Questions on an antibody against a helix-and-loop surface of an ester cyclase

The antibody covers a patch where helices meet loops. The helices offer leucine, methionine, tryptophan and phenylalanine side chains, with a lysine, a threonine and a glutamine among them. The loops bring glycines, a proline and two neighboring phenylalanines. The target is an ester cyclase from Chloroflexota, and the binder is an antibody Fv, a heavy and a light variable domain. Every structure and every binding outcome here is a computed estimate that only experiments could confirm.

Target sequence: MPTDRTESIIHRLFVEAFNQGNLAVVDELLSPDHLAHNALGGAPHGPAGLKWLIAMFRTAFPDLHCTVDDEISVADQFAAHWTMRGTHKGFFMGNAPTGRWVDVQAMIFGRIANGQIVEDWTLIDQIGILQQLGIVPPSRN
Starting antibody, heavy and light chains: VH: EVQLEESGGGLVTPGGSLRLSCAASGYISSKDYMSWVRQTPEKRLEWVAFILLSINLTSYPDTVKGRFTISRDDAKNTLYLQMSSLQSEDTAMYYCTRHSGDGDWYWGRGTTLTVSS VL: QAVVTQESALTTSPGETVTLTCRSSTGFGGLFQILNWVQEKPDHLFTGLIGATSNRVAGVPVRFSGSLIGGKAALTITGAQTEDEAIYFCALLYGMRWVFGGGTKLTVL

Modelled complex:
């Protein structure tokens, strides 16, 4: 696992935006023309869509904390394995707070140009969130 | 109880401009969503502007992007829709709506915009 | 782009239970997709009925309920009344956008 002492774009995105709520950093780190290929919840492309998603997650999970578990960068490409944790203390998908803890994994692959993320493919374990919250029953034991 | 009251509608010639206002009474959380929605003469509902109040994040459909701007005045508890380059297709009853984080959804009584030569 | 589809018209009688349905081309199972119902009565009176799938808006009669049934959104009126004659719109909040259905005209004879 590479531990880069120079803060990577992905590490900054998770620490400053997701964990700390500094959404202005999204405008710094994402291209204005950024393409979100697997946009969660139908979020629009560009920095606005990601800010919206982060705001929604932080509203539902005020203690939201994301950890970059592994990161690989080669040329203009990057990939990361990261973990999202939080306590369900706000309204989420029409559900009142359950007080339950979530701990799910996610993956991102993307491209960087001119120091900004220009596109990404991101997958989050959405069904895992719903199952851990008790909103959707677990799969067969 | 929150009430929403729109004003500022009227008759405008094509190419004109107009600003709609939506006065809100009662508490509005910064976590709420507010929107402008219109009903066309064909009775279709169309969203024309959206704002997430907590971070002042706005969104518009392509049909009005660049011509319409949603904004708010927190001191007056008022939401605005600035419209420019109006076209006949913009003729509609315009509604202000508020969607709370708790799932409640409030609508105003609407204000009529007619774009006609 | 999401498309929301509803029955164009339904007829019921006072005292009966009627269910209006709503289908989205995106489905309703994704995160941050918020399903709502609004009623339009004469003179352009819009009243939010159901938010977030099943949350009855304050002041809405208990005969109105919202749910997901078989992948569709459902608005159920248990014991319909003559004043329930109206147009009912299904609306999806999806990625900072509202997507409305075409509305269901409910007639109560």

Residues are numbered sequentially along each chain. At the start, the heavy chain sits over the target's helices, with Leu57 against Ala48, Lys51 and Trp52. Light Phe32 lies among Trp52, Leu53, Met56, Phe57 and Phe92, and the third light loop runs along Gly41, Gly42 and Pro44. Each mutant below is compared with the incumbent, the best design so far.

1. What happens to binding if we go with light Arg97 to Lys? It is predicted to get weaker, so the starting design remains the incumbent. Arg97 is in the third light loop, where its side chain hydrogen-bonds to the backbone of the target's Gly42. Lys97 finds no lasting contact, although light Ala52 now touches Phe91. Both side chains are positively charged, so charge alone probably isn't what matters; arginine has more hydrogen-bonding groups to offer.

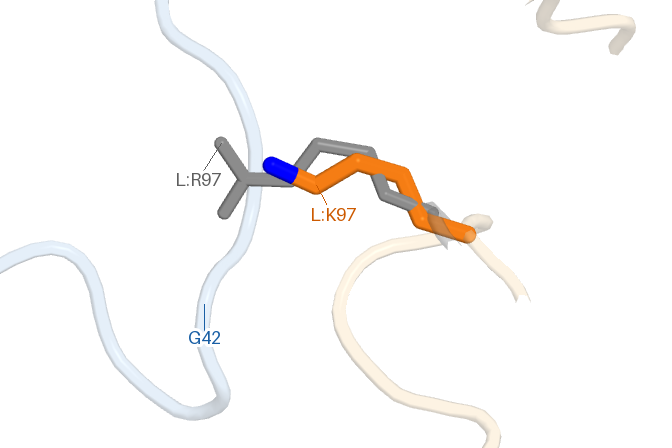
Light Arg97 to Lys near the target's Gly42, with the old side chain in gray, the new one in orange and the target in blue. Dashes in these pictures mark polar contacts in a single prediction; only those that persist from model to model count as bonds in the text.

2. Can you tell me, please, whether binding to the target gets better or worse with the heavy Leu52 to Val mutant? Worse, most likely, according to the prediction, and the incumbent stays. Leu52, in the second heavy loop, rests against the target's Met56. Val52 only grazes Trp52, and nearby heavy Leu57 loses its contact with Lys51. The likely reason is size: valine is a shorter hydrophobic side chain and leaves Met56 uncovered.

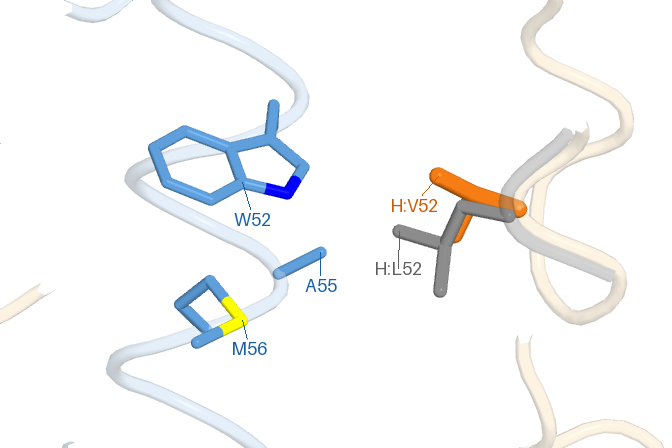
Heavy Leu52 to Val, with the target's Trp52, Ala55 and Met56.

3. My supervisor asked me to check this one: is the heavy Gly101 to Glu mutant a better binder than the incumbent? Yes, it is the better binder by prediction, and it becomes the new incumbent. Gly101, in the third heavy loop, hardly meets the target. Glu101 lies against Phe91, and heavy Asp102 now does too. On the light chain, the backbone of Leu31 gains a hydrogen bond to Gln126, and the side chain of Asn55 gains one to the backbone of Gly94. Glycine has no side chain to cover a phenylalanine, so the added bulk may be what helps; no charged partner for the glutamate appears among the contacts.

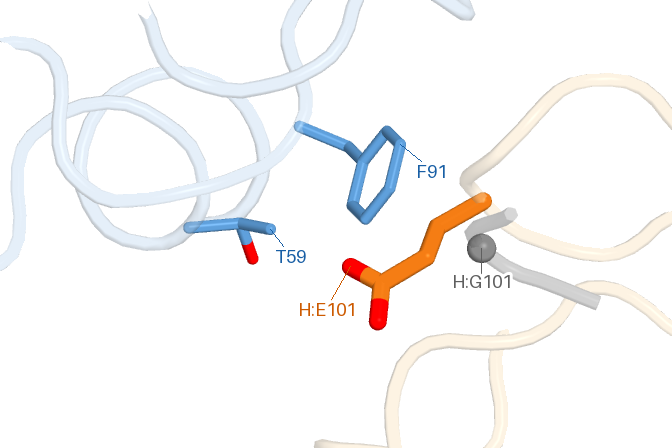
Heavy Gly101 to Glu, with the target's Thr59 and Phe91.

4. What happens if we make two replacements together, heavy Tyr33 to Gly and light Phe32 to Arg? Binding is predicted to become much weaker, and the incumbent is kept. Heavy Tyr33 touches Met56; Gly33 holds nothing. Light Phe32, in the first light loop, sits among Leu40, Trp52, Leu53, Met56, Phe57 and Phe92, whereas Arg32 only brushes Gly41 and Gly42. The new hydrogen bonds of light Leu31 and Asn55 vanish as well. A charged side chain is a poor substitute for an aromatic ring among hydrophobic neighbors, which may explain much of the loss, but the pair can't be separated here.

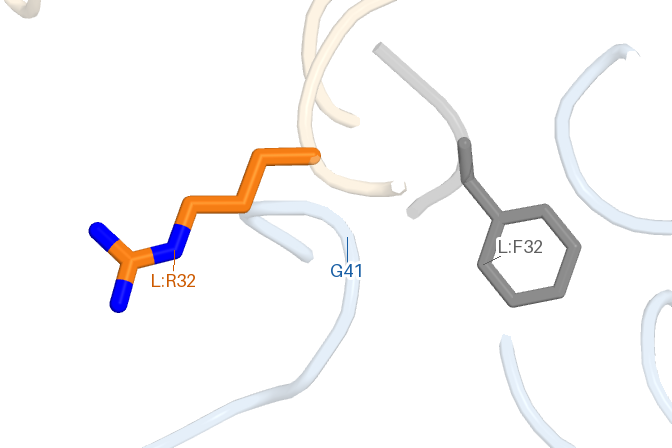
Light Phe32 to Arg near the target's Gly41, with the old binder laid onto the new pose.

5. Can you say whether binding improves or suffers with light Phe32 to Tyr plus light Gly95 to Glu? It suffers badly, the prediction says, so the incumbent stands. Phe32 fills the hydrophobic pocket just described, while Gly95, in the third light loop, pairs backbone to backbone with Gly41. In the mutant, the model can't place either new side chain reliably, so the contacts don't tell us why it fails. One possibility is that added polarity and charge suit these two spots poorly, but this test doesn't show which replacement does the harm.

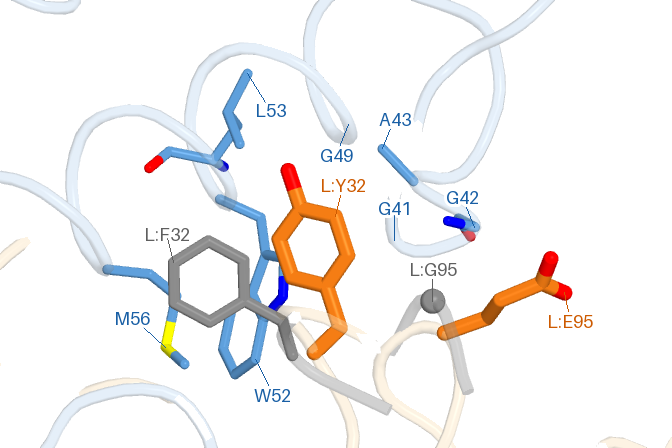
Light Phe32 to Tyr and Gly95 to Glu, with the target's Gly41, Gly42, Ala43, Gly49, Trp52, Leu53 and Met56.

6. I have been asked to check another pair: does the mutant with heavy Ile55 to Ala and heavy Glu101 to Gln bind better than the incumbent? No, the two are predicted to be roughly on par, and the incumbent is retained. Ile55, in the second heavy loop, covers Leu23 and Lys51; the smaller Ala55 just grazes Leu23. Glu101 rests on Phe91, while Gln101 makes slight contact with Met56, Thr59 and Phe91. Light Leu31 loses its hydrogen bond to Gln126 and its contact with Leu130, and light Phe32 lets go of Leu40. Light Ala52 gains Phe91. The contacts alone would suggest a loss, so they don't explain the near tie.

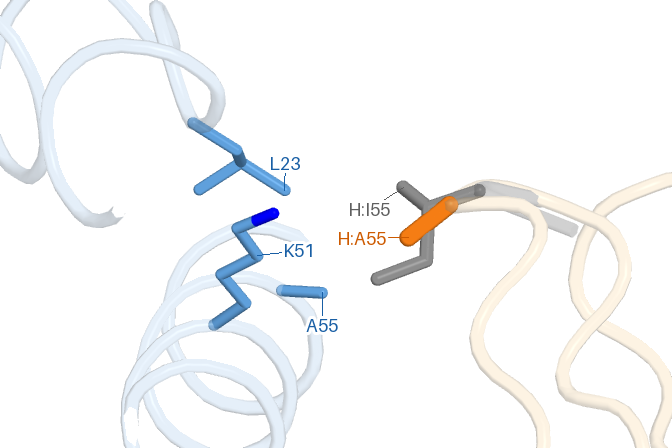
Heavy Ile55 to Ala, with the target's Leu23, Lys51 and Ala55.

7. What becomes of binding with light Phe32 to Gly on its own? It gets weaker, by prediction, and the incumbent stays in place. Phe32 touches six target residues, from Leu40 to Phe92; Gly32 retains only a faint contact with Trp52. Heavy Glu101 also loses Phe91, and light Leu31 loses both its hydrogen bond to Gln126 and its contact with Leu130. With just one replacement, the result can be traced to this position: removing the aromatic side chain probably leaves the pocket unfilled.

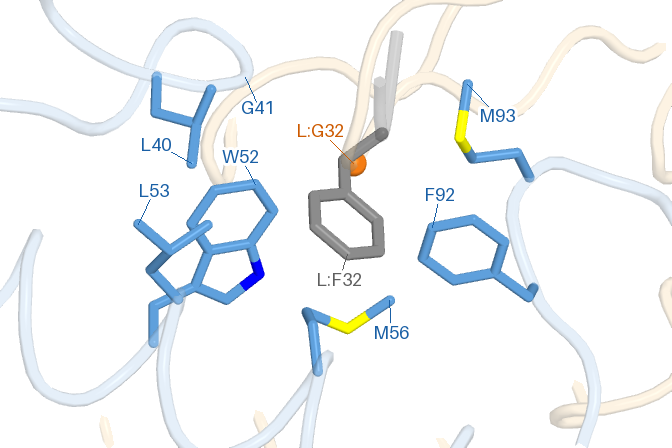
Light Phe32 to Gly, with the target's Leu40, Gly41, Trp52, Leu53, Met56, Phe92 and Met93.

8. Would you expect better or worse binding from heavy Leu57 to Trp combined with heavy Asp102 to Met? Worse, most likely, on the computed ranking, and the incumbent is unchanged. Leu57 covers Ala48, Lys51 and Trp52, but Trp57 lies against Pro44 instead. Met102 keeps the contact with Phe91 that Asp102 had. Around them, heavy Lys31 gains a hydrogen bond to Thr59, Leu52 meets Trp52, and Ile55 trades Leu23 and Lys51 for Ala48, while Tyr33 loses Met56. Tryptophan may simply be too large for leucine's place, though the two replacements were tested only together.

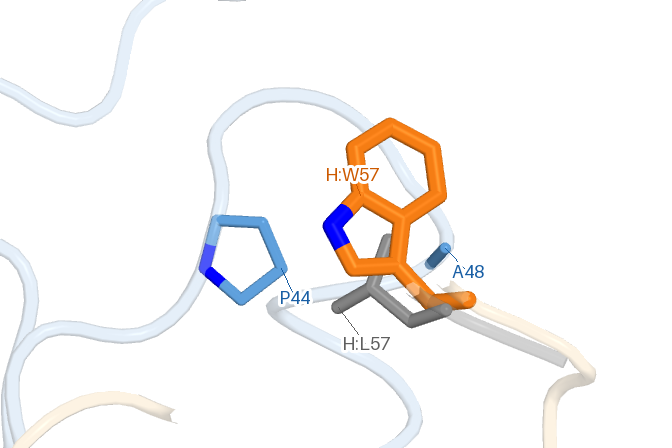
Heavy Leu57 to Trp, with the target's Pro44 and Ala48 and the old binder laid onto the new pose.

9. For my supervisor again: is the light Leu31 to Ile mutant a better binder than the incumbent? No, it is predicted to be a poorer one, and it isn't carried forward. Leu31, in the first light loop, touches Leu40, Phe92, Met93, Gln126 and Leu130, and its backbone hydrogen-bonds to Gln126. Ile31 still reaches Phe92, Met93 and Gln126 and adds Phe57, but gives up Leu40, Leu130 and that hydrogen bond. Heavy Glu101 loses Phe91, and light Asn55 loses its bond to Gly94. The two side chains are equally hydrophobic, so the difference probably lies in their shape.

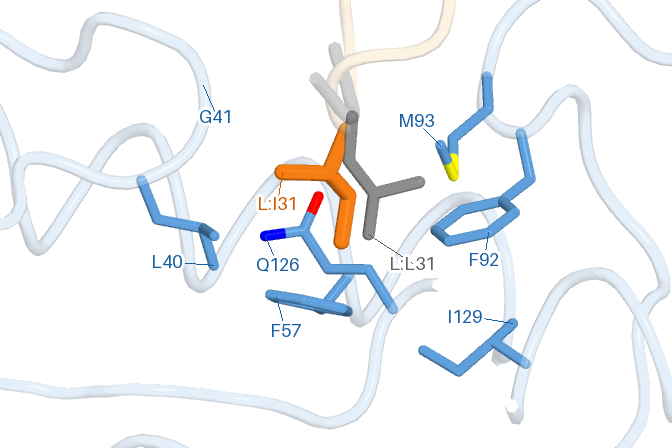
Light Leu31 to Ile, with the target's Leu40, Gly41, Phe57, Phe92, Met93, Gln126 and Ile129.

10. What happens to binding if heavy Tyr33 to Ile and heavy Asp102 to Pro go in together? It improves, according to the prediction, and this mutant becomes the new incumbent. Tyr33 rests on Met56, but Ile33 has no stable contact with the target. Asp102 and Pro102 both lie against Phe91. The contacts therefore don't account for the gain. Replacing a charged side chain with a hydrophobic one beside a phenylalanine may contribute, but the credit can't be divided between the two replacements.

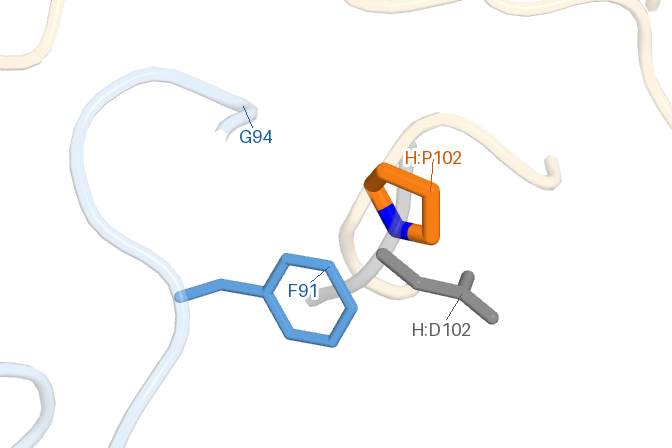
Heavy Asp102 to Pro, with the target's Phe91 and Gly94.

11. Does binding get better or worse with heavy Leu57 to Phe and light Phe32 to Ile? Much worse, most likely, by the computed ranking, so the incumbent holds. Phe57 keeps Ala48 but loses Lys51 and Trp52. Ile32 still touches Trp52, Leu53, Met56 and Phe57 but no longer Phe92. Heavy Lys31 also drops Thr59, while light Ala52 picks up Phe91. Isoleucine is hydrophobic but not aromatic, and may fill the pocket less well; how much each replacement costs remains unknown.

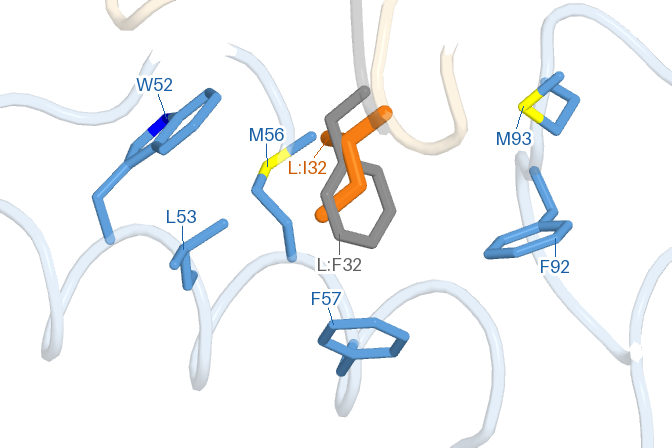
Light Phe32 to Ile, with the target's Trp52, Leu53, Met56, Phe57, Phe92 and Met93.

12. I would be grateful for help with a single replacement: is the light Phe32 to Tyr mutant better than the incumbent? No, it is predicted to be a far poorer binder, and the incumbent remains. Tyr32 keeps Leu53, Met56 and Phe57, and its side chain gains a hydrogen bond to the backbone of Leu53, but it loses Trp52 and Phe92. Heavy Ile33 gains Trp52. Tyrosine is still aromatic, so the likely problem is its added polar hydroxyl in a hydrophobic pocket, which the new hydrogen bond doesn't seem to repay.

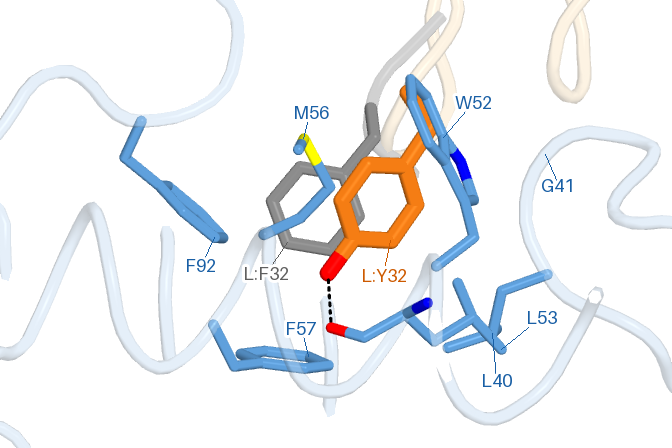
Light Phe32 to Tyr, with the target's Leu40, Gly41, Trp52, Leu53, Met56, Phe57 and Phe92.

13. What if light Gly95 is replaced by Gln? Binding is predicted to become far weaker, leaving the incumbent in place. Gly95 pairs through its backbone with the backbone of Gly41. Gln95 pairs with Gly42 instead and lies against Pro44. Elsewhere, light Phe32 gains Met93, heavy Leu57 loses Lys51, and light Leu31 loses Phe57. A backbone hydrogen bond and an extra contact are present, yet the outcome is poor; perhaps any sizeable side chain is too much here.

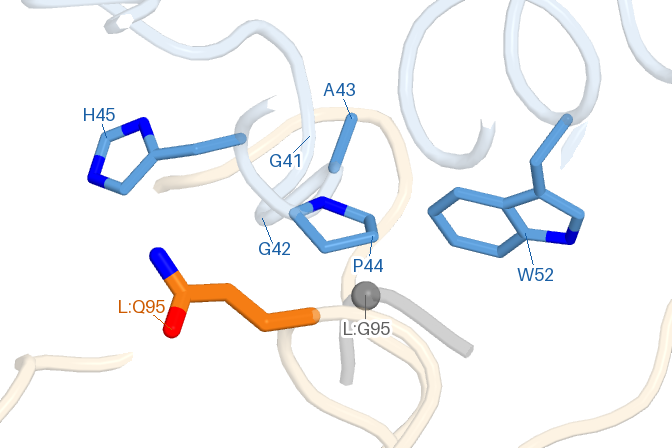
Light Gly95 to Gln, with the target's Gly41, Gly42, Ala43, Pro44, His45 and Trp52.

14. Can you tell me which way binding goes with heavy Glu101 to Lys and light Asn55 to Lys? It goes down, most likely, in the prediction, and the incumbent is kept. Glu101 rests on Phe91, and the side chain of Asn55, in the second light loop, hydrogen-bonds to the backbone of Gly94. Neither lysine makes a lasting contact. The loss of both anchors fits the result, but the share due to each is unresolved.

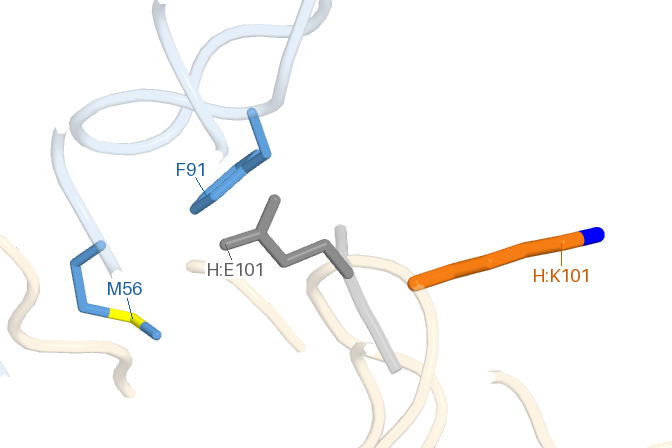
Heavy Glu101 to Lys, with the target's Met56 and Phe91.

15. One more for my supervisor: does light Gly95 to Asp outdo the incumbent? No, it is predicted to be a much poorer binder, and the incumbent stays. Asp95 lies against Gly42 and Pro44 but loses the backbone pairing with Gly41. Heavy Lys31 loses Thr59 and heavy Leu57 loses Lys51. There are gains too: heavy Ile33 meets Trp52, light Ala52 meets Phe91, and the backbone of light Leu31 pairs with that of Met93. Those gains evidently don't compensate in the model, perhaps because a charged side chain is badly placed here.

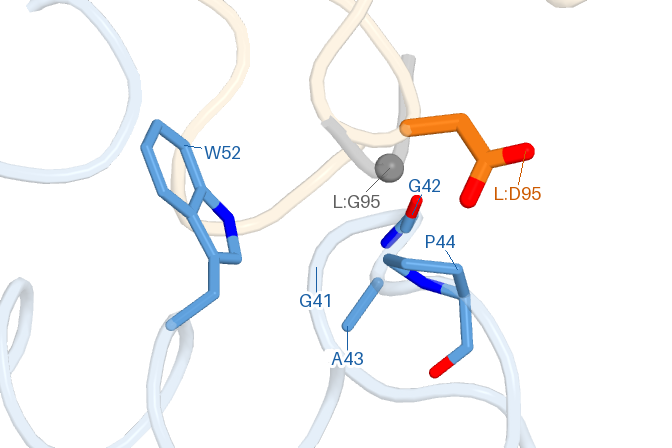
Light Gly95 to Asp, with the target's Gly41, Gly42, Ala43, Pro44 and Trp52.

The best design overall is therefore the incumbent from question 10, which carries heavy Glu101, Ile33 and Pro102. It is predicted to bind far better than the starting antibody.

Final antibody, heavy and light chains: VH: EVQLEESGGGLVTPGGSLRLSCAASGYISSKDIMSWVRQTPEKRLEWVAFILLSINLTSYPDTVKGRFTISRDDAKNTLYLQMSSLQSEDTAMYYCTRHSEPGDWYWGRGTTLTVSS VL: QAVVTQESALTTSPGETVTLTCRSSTGFGGLFQILNWVQEKPDHLFTGLIGATSNRVAGVPVRFSGSLIGGKAALTITGAQTEDEAIYFCALLYGMRWVFGGGTKLTVL

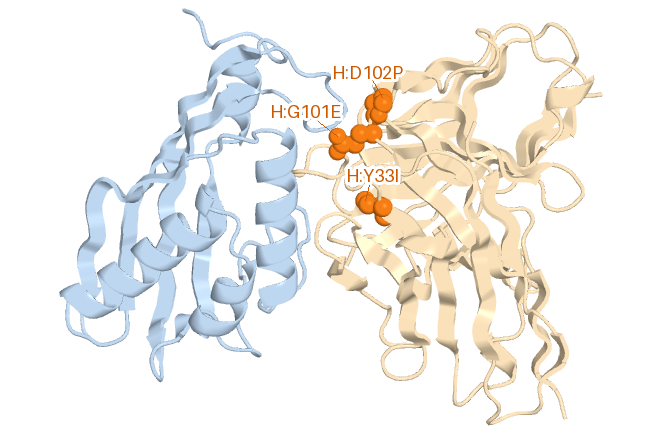
The whole final complex, with the target in pale blue, the binder in pale orange and the side chains that differ from the start as orange spheres.

So what does this target want from a binder? The predictions favor an aromatic, wholly hydrophobic side chain at light 32, set among Trp52, Leu53, Met56, Phe57 and Phe92. Phenylalanine does this; glycine and tyrosine each fail alone, and arginine and isoleucine fail in company. Light 95 favors glycine, whose backbone pairs with Gly41: glutamine and aspartate are both predicted to be very costly. Light 31 favors leucine over isoleucine.

On the heavy chain, leucine at 57 covers Ala48, Lys51 and Trp52, and larger aromatics there look unhelpful, though they were tried only alongside other replacements. At 101, a side chain that rests on Phe91 is favored over glycine. Glutamate does this, glutamine may serve nearly as well, and lysine is doubtful. Proline at 102 also lies on Phe91, but its benefit can't be separated from that of isoleucine at 33. Light Asn55 is worth keeping for its bond to Gly94, with the same caution about paired tests. Light Arg97 and heavy Leu52 were each favored in the starting design, though neither is among the main contacts of the final one. Above all, avoid putting polar or charged groups into the light 32 pocket, or any bulk at light 95.